Side-chain preferences of a minibinder against a bacterial DUF433 domain-containing protein

Target sequence: MNNNWQNLISINPDIRFGKPTITGTRICVSDILSWLSIGMSFEEIIEDFPELNKEHILAALAFAANRENITKIIAA

Starting binder sequence: SSAEDLAAFFKDLLAQQGLPPPNEFADRLIDAIVRYLMDDSRETFAAFREAWAEFRENSDDLSEEYRELMTEIALIVAPGYRARFGGDDEELLQ

Structure prediction before any mutation:
């Protein structure tokens, strides 16, 4: 499996005003983090947004913890 | 994917940024976080809290960057336990 960050999270100025999103979707990393913070499980998030998988949610979490460095890689 | 596969995936994403788990306590904490996220139960949360406490007790020599990384992740995922199972602040990370 290719675990390249650009396959997981994208920054596109035409999508959500350039906020980081899950690649191929309009779902922001910040949306996923908010859902986790109010207690949604992996299964609940994926049930509501079936275009997401567990890897996407983990990628959002890793992005949040190292946002500045990952943003530089994705935006390049 | 199994919890083991997902934990390895998460560690690989961090390692690509130069942040592989620096010791066994960070490694075990990531495992516990992933297991809790896959099966949010009293048992997996208790294991996560235990791993968090062990990480904190054994992180004095780690970089501030790594301690902040693990703290940020824990603070994002821990509040959901109270929302689902009830309880007081004593059962959250301190």
């Amino acid at each position: 499996m290719n675990n390249n960050w650009q396959n997981l999270i994208s920054i596109n100025p035409d999508i959500r005003f350039g906020k980081p999103t899950i690649t191929g979707t309009r779902i922001c990393v910040s949306d996923i983090l908010s859902w986790l913070s109010i207690g949604m499980s992996f299964e609940e998030i994926i049930e509501d947004f079936p275009e997401l998988n567990k890897e996407h949610i983990l990628a959002a979490l890793a992005f949040a913890a190292n946002r500045e460095n990952i943003t530089k890689i994705i935006a390049a | 994917s199994s919890a083991e596969d997902l934990a390895a995936f998460f560690k690989d994403l961090l390692a690509q940024q130069g942040l592989p788990p620096p010791n066994e306590f960070a490694d075990r904490l990531i495992d516990a976080i992933v297991r809790y996220l896959m099966d949010d139960s009293r048992e997996t949360f208790a294991a996560f809290r235990e791993a968090w406490a062990e990480f904190r007790e054994n992180s004095d020599d780690l970089s501030e960057e790594y301690r902040e990384l693990m703290t940020e992740i824990a603070l994002i995922v821990a509040p959901g336990y109270r929302a689902r199972f009830g309880g007081d602040d004593e059962e959250l990370l301190q």

The site on the target, a bacterial DUF433 domain-containing protein, is largely helical. Its Leu58, Leu61, Ala62 and Ala65 form a nonpolar strip, flanked by Trp5 and Leu8 near the N-terminus and by the segment from Leu33 to Glu44. The 94-residue binder meets this surface with its first, second and fourth helices. All structures and outcomes described here are computational predictions, and none has been confirmed by experiment. Each variant is built from, and compared with, the reference, meaning the best design so far. Mutations are always in the binder, and the starting design is the initial reference.

The first variant carries Leu37→Lys in helix 2, where the leucine rests against target Phe42. It is expected to be a much weaker binder, and the reference stands. No reliable binding arrangement emerges, so the lysine's contacts are unknown. A charged side chain probably makes a poor substitute for a compact hydrophobic one beside an aromatic ring.

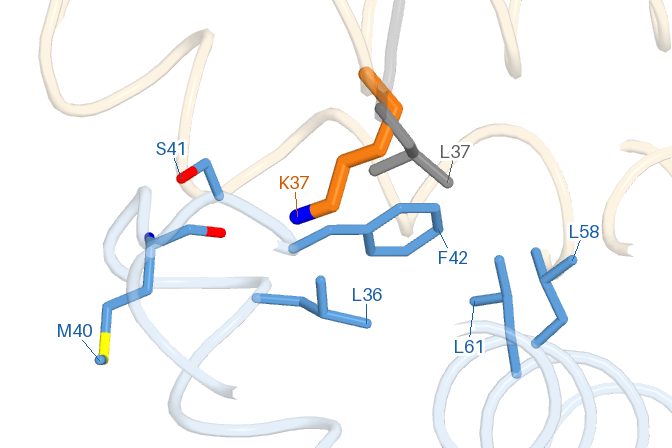
Leu37→Lys overlaid on the reference pose near target Phe42, with the old side chain gray, the new one orange and target residues blue. Only one of the repeated predictions is pictured each time, with dashes for its possible hydrogen bonds; the description keeps to bonds found in a majority of the models.

Leu13→Glu alters a helix 1 residue that lies against target Trp5, Leu8 and Ala59. The result is a predicted loss, and the mutation is dropped. Glu13 only grazes target Ala59 and Ala62, while binder Gln17 trades its contact with target Ile70 for a hydrogen bond to Asn69. In this background, that adjustment apparently fails to make up for the lost nonpolar packing.

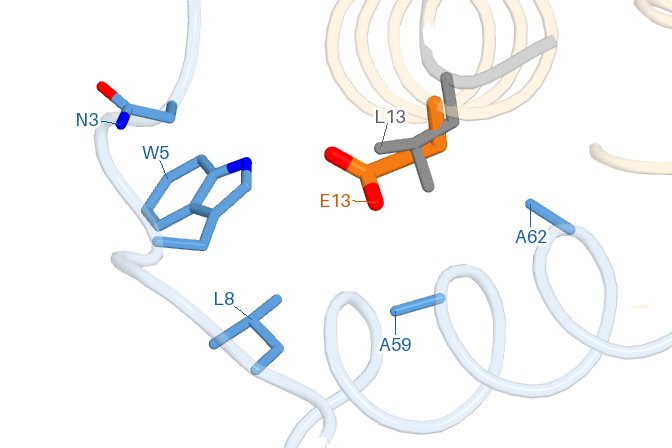
Leu13→Glu beside target Trp5, Leu8, Ala59 and Ala62.

Another variant combines Asp5→Glu with Leu13→Glu. Asp5 has no lasting contact with the target, whereas Leu13 covers the patch around target Trp5. The pair comes out behind in the prediction and is set aside. Glu5 also finds no partner, and Glu13 now leans on target Trp5 and hydrogen bonds to its backbone. Since Leu13→Glu alone fares similarly, it is the likelier cause.

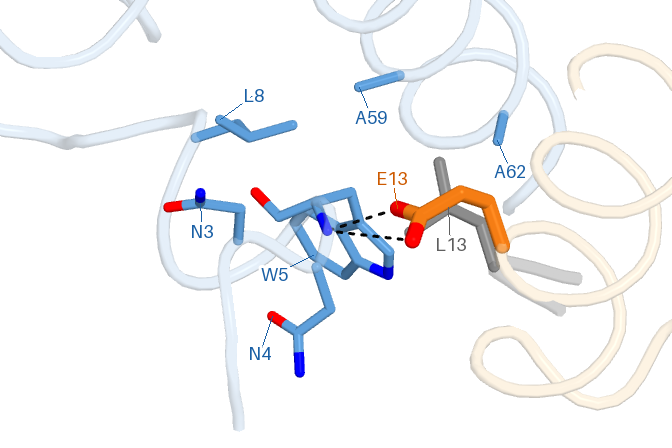
Leu13→Glu, made alongside Asp5→Glu, near target Asn4, Trp5 and Leu8.

Gln17→Asn shortens a helix 1 side chain that touches target Ile70. This is predicted to be very harmful, so glutamine stays. The binder can no longer be placed on the target with confidence. Asparagine has less reach and suits a helix less well, but the original contact hardly explains so large an effect.

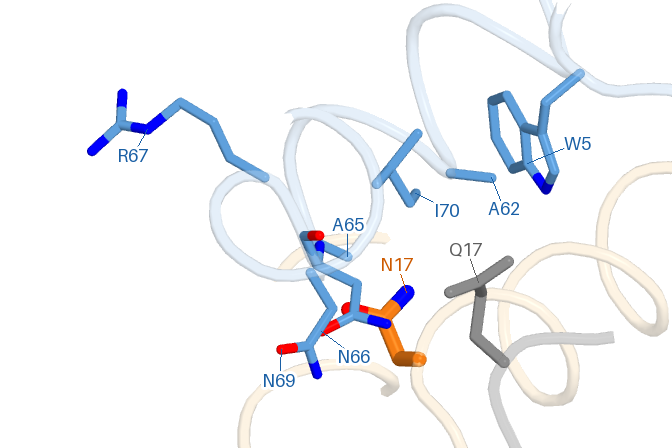
Gln17→Asn overlaid on the reference pose near target Asn66, Asn69 and Ile70.

Phe9→Tyr adds a hydroxyl to a helix 1 ring that sits among target Asn3, Leu8, Glu55 and Leu58. Predicted binding is essentially unchanged, and the reference is retained. Tyr9 hydrogen bonds to the backbone of target Glu55 and preserves most of the packing, although both it and binder Leu13 lose target Leu8. These changes may offset each other.

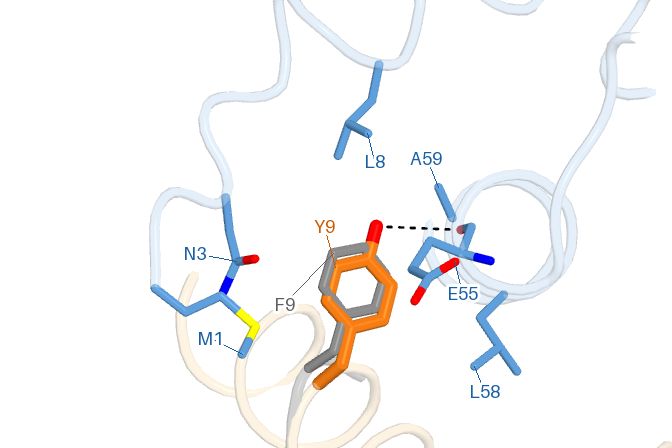
Phe9→Tyr among target Asn3, Leu8, Glu55 and Leu58.

Leu13→Glu is next paired with Glu90→Ala, replacing both the leucine on the target's Trp5 patch and a helix 5 residue with no stable target contact. This variant is expected to be a weaker binder and is not kept. Glu13 retains target Trp5 but not Leu8 or Ala59, and Ala90 stays out of the interface. A new salt bridge between binder Glu68 and target Arg67 appears insufficient to compensate.

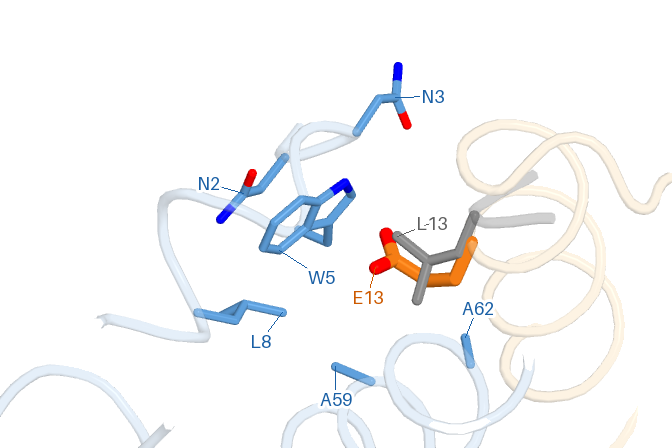
Leu13→Glu, made alongside Glu90→Ala, near target Trp5, Leu8 and Ala59.

Leu14→Met changes a helix 1 residue that contacts target Ala62. The mutation is predicted to be harmless, but offers no advantage and is left out. Met14 makes no persistent target contact, while the backbone of binder Leu13 gains a hydrogen bond to target Trp5. The direct contact at position 14 therefore seems dispensable.

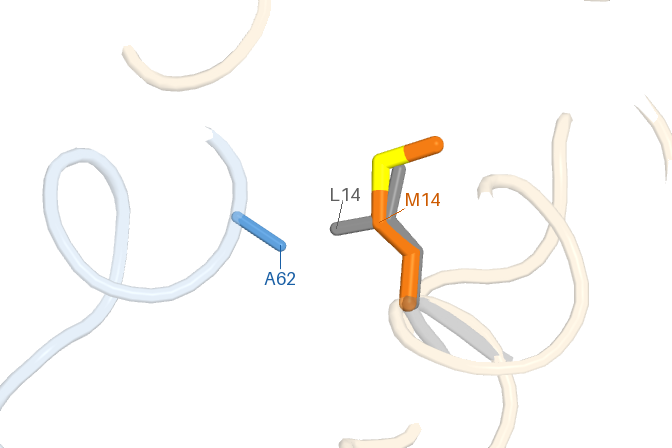
Leu14→Met next to target Ala62.

Leu14→Lys and Leu69→Phe together replace the leucines facing target Ala62 and Ala65, from helices 1 and 4 respectively. The predicted loss is large, and neither is adopted. The complex has no dependable modelled arrangement. A charge near the nonpolar strip could be responsible, as could a bulky ring where the helices approach closely, and this variant cannot separate the two.

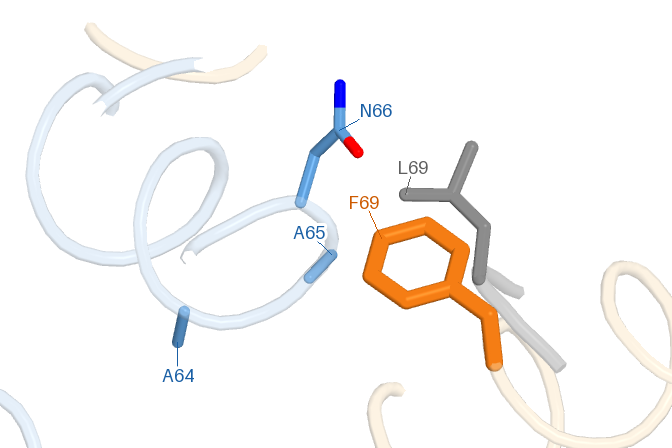
Leu69→Phe overlaid on the reference pose beside target Ala64, Ala65 and Asn66.

Phe9→His is combined with Gln16→Met, both in helix 1. Phe9 contacts target Asn3, Leu8, Glu55 and Leu58, whereas Gln16 only brushes target Asn3 and Trp5. In the prediction the variant comes out behind, leaving the reference in place. Met16 settles against target Asn3, Asn4 and Trp5, but His9 keeps only Glu55. A more polar ring may suit the target's leucines poorly, although neither mutation is tested alone.

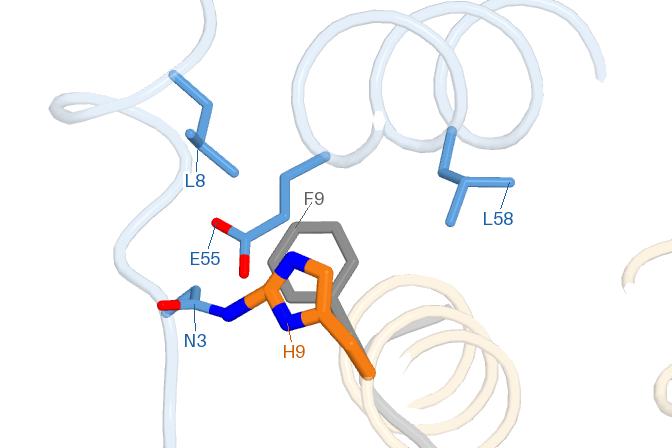
Phe9→His near target Asn3, Leu8, Glu55 and Leu58.

Pro79→Ala replaces a helix 4 residue that scarcely reaches target Ser37. The variant is expected to be a stronger binder and becomes the reference. Ala79 now sits against that serine, although binder Val77 loses its contact with target Leu61. Proline lacks the amide hydrogen needed for regular helical hydrogen bonding, so alanine plausibly lets the helix fit the target better.

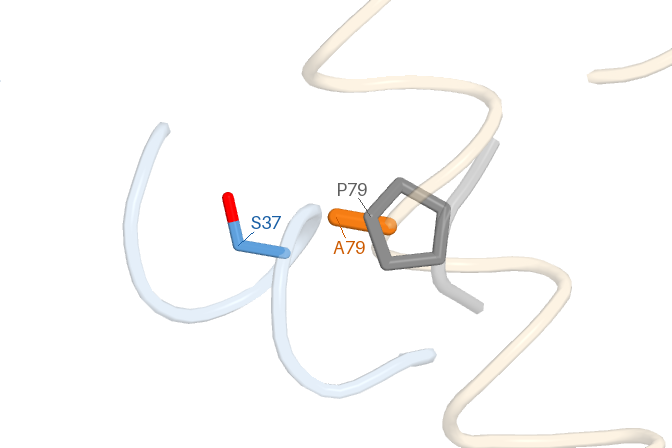
Pro79→Ala opposite target Ser37.

Asp40→Val lies in the loop after helix 2, where the aspartate makes only glancing contact with target Ser41. It gives a predicted gain and joins Ala79 in the reference. Val40 rests on the serine, and a hydrogen bond forms between the backbones of binder Leu37 and target Phe42. Removing a charge that prefers water may let the chains approach more closely here. Elsewhere, binder Phe10 loses target Leu61 and binder Leu14 loses target Ala62.

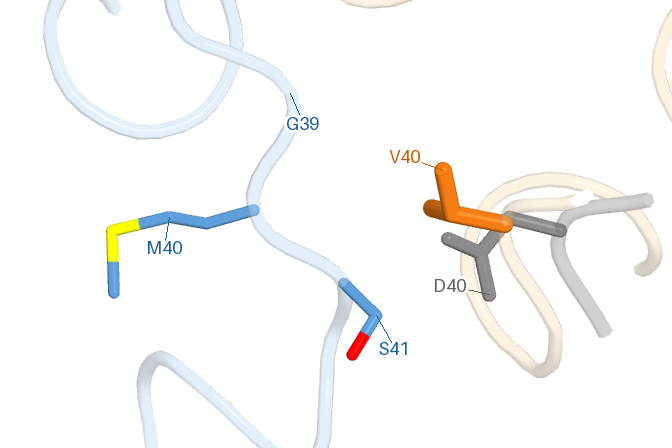
Asp40→Val beside target Gly39, Met40 and Ser41.

Phe10→Leu and Ile76→Ala shrink two hydrophobic side chains. Phe10, in helix 1, covers target Leu58 and Ala62, and Ile76, in helix 4, meets target Leu36 and Leu61. The pair comes out far behind in the prediction and is discarded. Leu10 reaches only target Leu58, and Ala76 merely skims target Leu36 and Ser37. The centre of the interface is probably left underfilled, though each mutation's share is unknown.

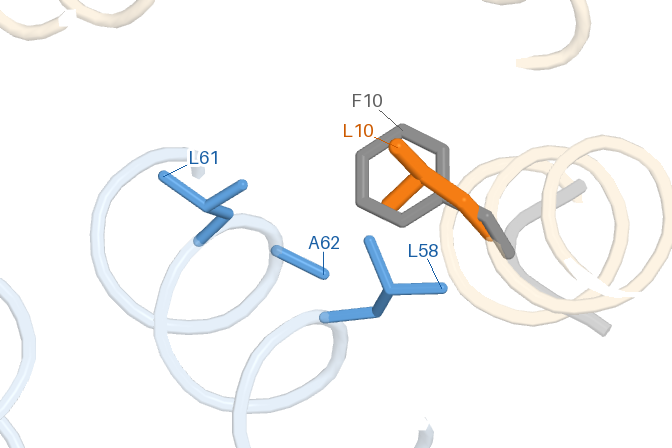
Phe10→Leu facing target Leu58, Leu61 and Ala62.

Met38→Val alters a helix 2 residue that, like binder Leu37, lies against target Phe42. It is predicted to be harmful, and methionine remains. Val38 still touches the ring, so the contacts do not explain the result. A short, β-branched side chain may fit the ring or the helix less comfortably than flexible methionine.

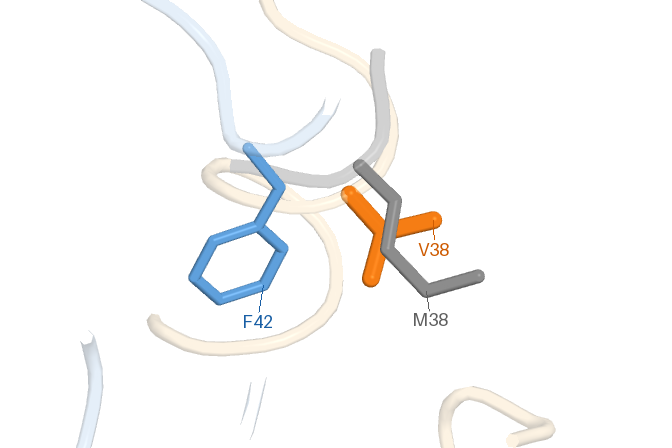
Met38→Val against target Phe42.

Phe9→Val removes the ring that now contacts target Leu8, Glu55 and Leu58. The prediction puts the variant about level with the reference, which is kept. Val9 touches only target Glu55, but binder Leu13 reaches target Leu58, and binder Phe10 and Leu14 regain target Leu61 and Ala62. Neighbouring side chains seem able to compensate for a smaller nonpolar residue here.

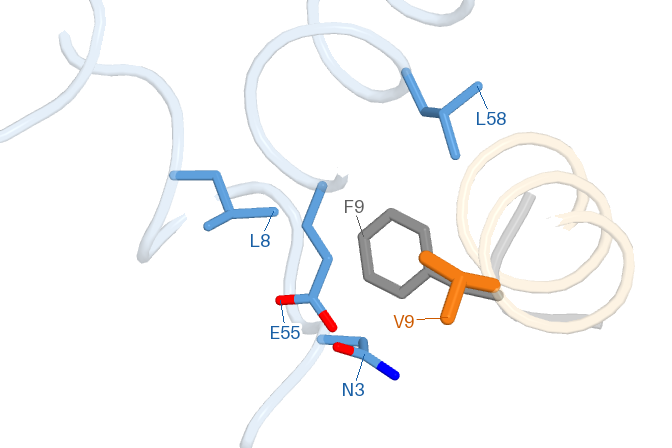
Phe9→Val near target Leu8, Glu55 and Leu58.

Gln17→Asn returns together with Tyr66→Phe. In the current reference, Gln17 touches target Trp5, Asn66 and Ile70 and hydrogen bonds to that asparagine, while binder Tyr66 in helix 4 has no regular target partner. The combination is predicted to be neutral and is not carried forward. Asn17 has only marginal contact with target Asn66, Asn69 and Ile70, and binder Phe66 remains unengaged. The contrast with the earlier Gln17→Asn result may reflect support from Ala79 and Val40, although a contribution from Phe66 cannot be excluded.

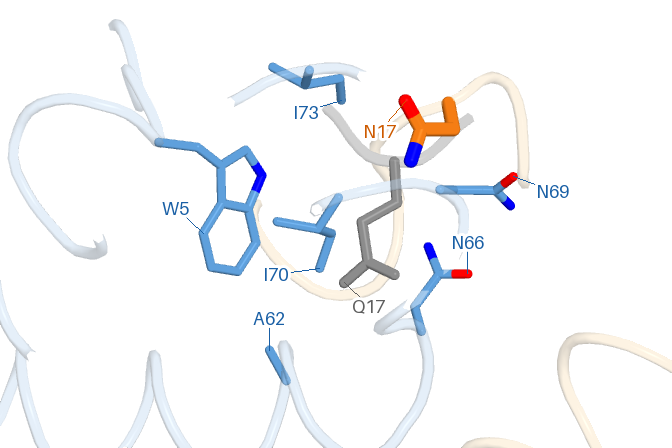
Gln17→Asn, made alongside Tyr66→Phe, near target Asn66, Asn69 and Ile70.

Gln17→Ser places a still smaller residue where glutamine spans target Trp5, Asn66 and Ile70. Expected binding stays much the same, and so the reference is unchanged. Ser17 preserves the hydrogen bond to target Asn66 and the contact with Ile70, suggesting that a short polar side chain suffices in this background.

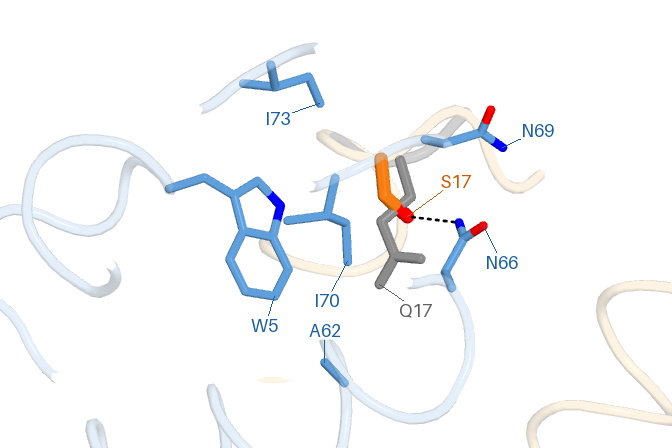
Gln17→Ser near target Trp5, Asn66 and Ile70.

Leu13→Glu is then combined with Leu69→Ala. Leu13 lies against target Trp5, Leu8 and Ala59, and Leu69 against target Ala65. This variant comes out ahead in the prediction, and both mutations enter the reference. Glu13 contacts target Ala59, Ala69 retains target Ala65, binder Phe10 regains target Leu61, and binder Leu14 and Gln17 both reach target Ala62. A smaller residue at position 69 may let the helices settle closer. The earlier losses with Glu13 make Ala69 the more plausible contributor, but it is never tested alone and the background has changed, so the gain belongs to the pair.

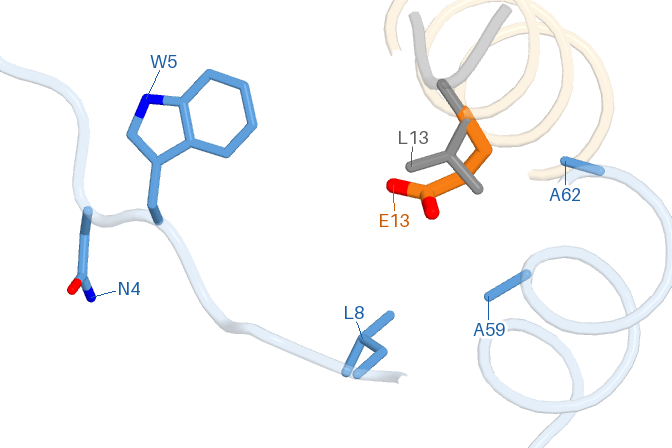
Leu13→Glu, made alongside Leu69→Ala, near target Trp5, Ala59 and Ala62.

The best design thus carries Leu13→Glu, Asp40→Val, Leu69→Ala and Pro79→Ala. Its interface is modelled with confidence, and it is expected to be a far stronger binder than the starting design.

Final binder sequence: SSAEDLAAFFKDELAQQGLPPPNEFADRLIDAIVRYLMDVSRETFAAFREAWAEFRENSDDLSEEYREAMTEIALIVAAGYRARFGGDDEELLQ

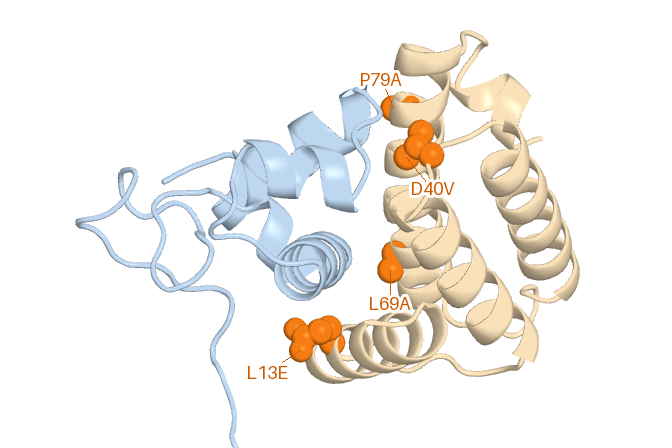
The final complex, with the target pale blue, the binder pale orange and side chains that differ from the start as orange spheres.

Taken together, the predictions favor a binder that covers the target's Leu36, Leu58, Leu61 and Ala62 with substantial hydrophobic side chains, as Phe10 and Ile76 do, and meets target Phe42 with Leu37 and Met38. Where the chains run close, they favor compact, uncharged residues: Ala79 against target Ser37, Val40 against target Ser41 and, at least in company with Glu13, Ala69 against target Ala65. Polar contacts border this core in the final model, including salt bridges from binder Glu68 and Arg84 to target Arg67 and Glu44 respectively, although no variant tests those bridges directly.

Binder position 9 tolerates tyrosine or valine, and position 14 methionine. Positions 13 and 17 depend on context, since glutamate at the former and a shorter polar residue at the latter are accommodated only in designs containing Ala79 and Val40. The predictions argue against lysine at 37, valine at 38, aspartate at 40 and proline at 79. They also disfavor shrinking positions 10 and 76 together, pairing Lys14 with Phe69, and pairing His9 with Met16.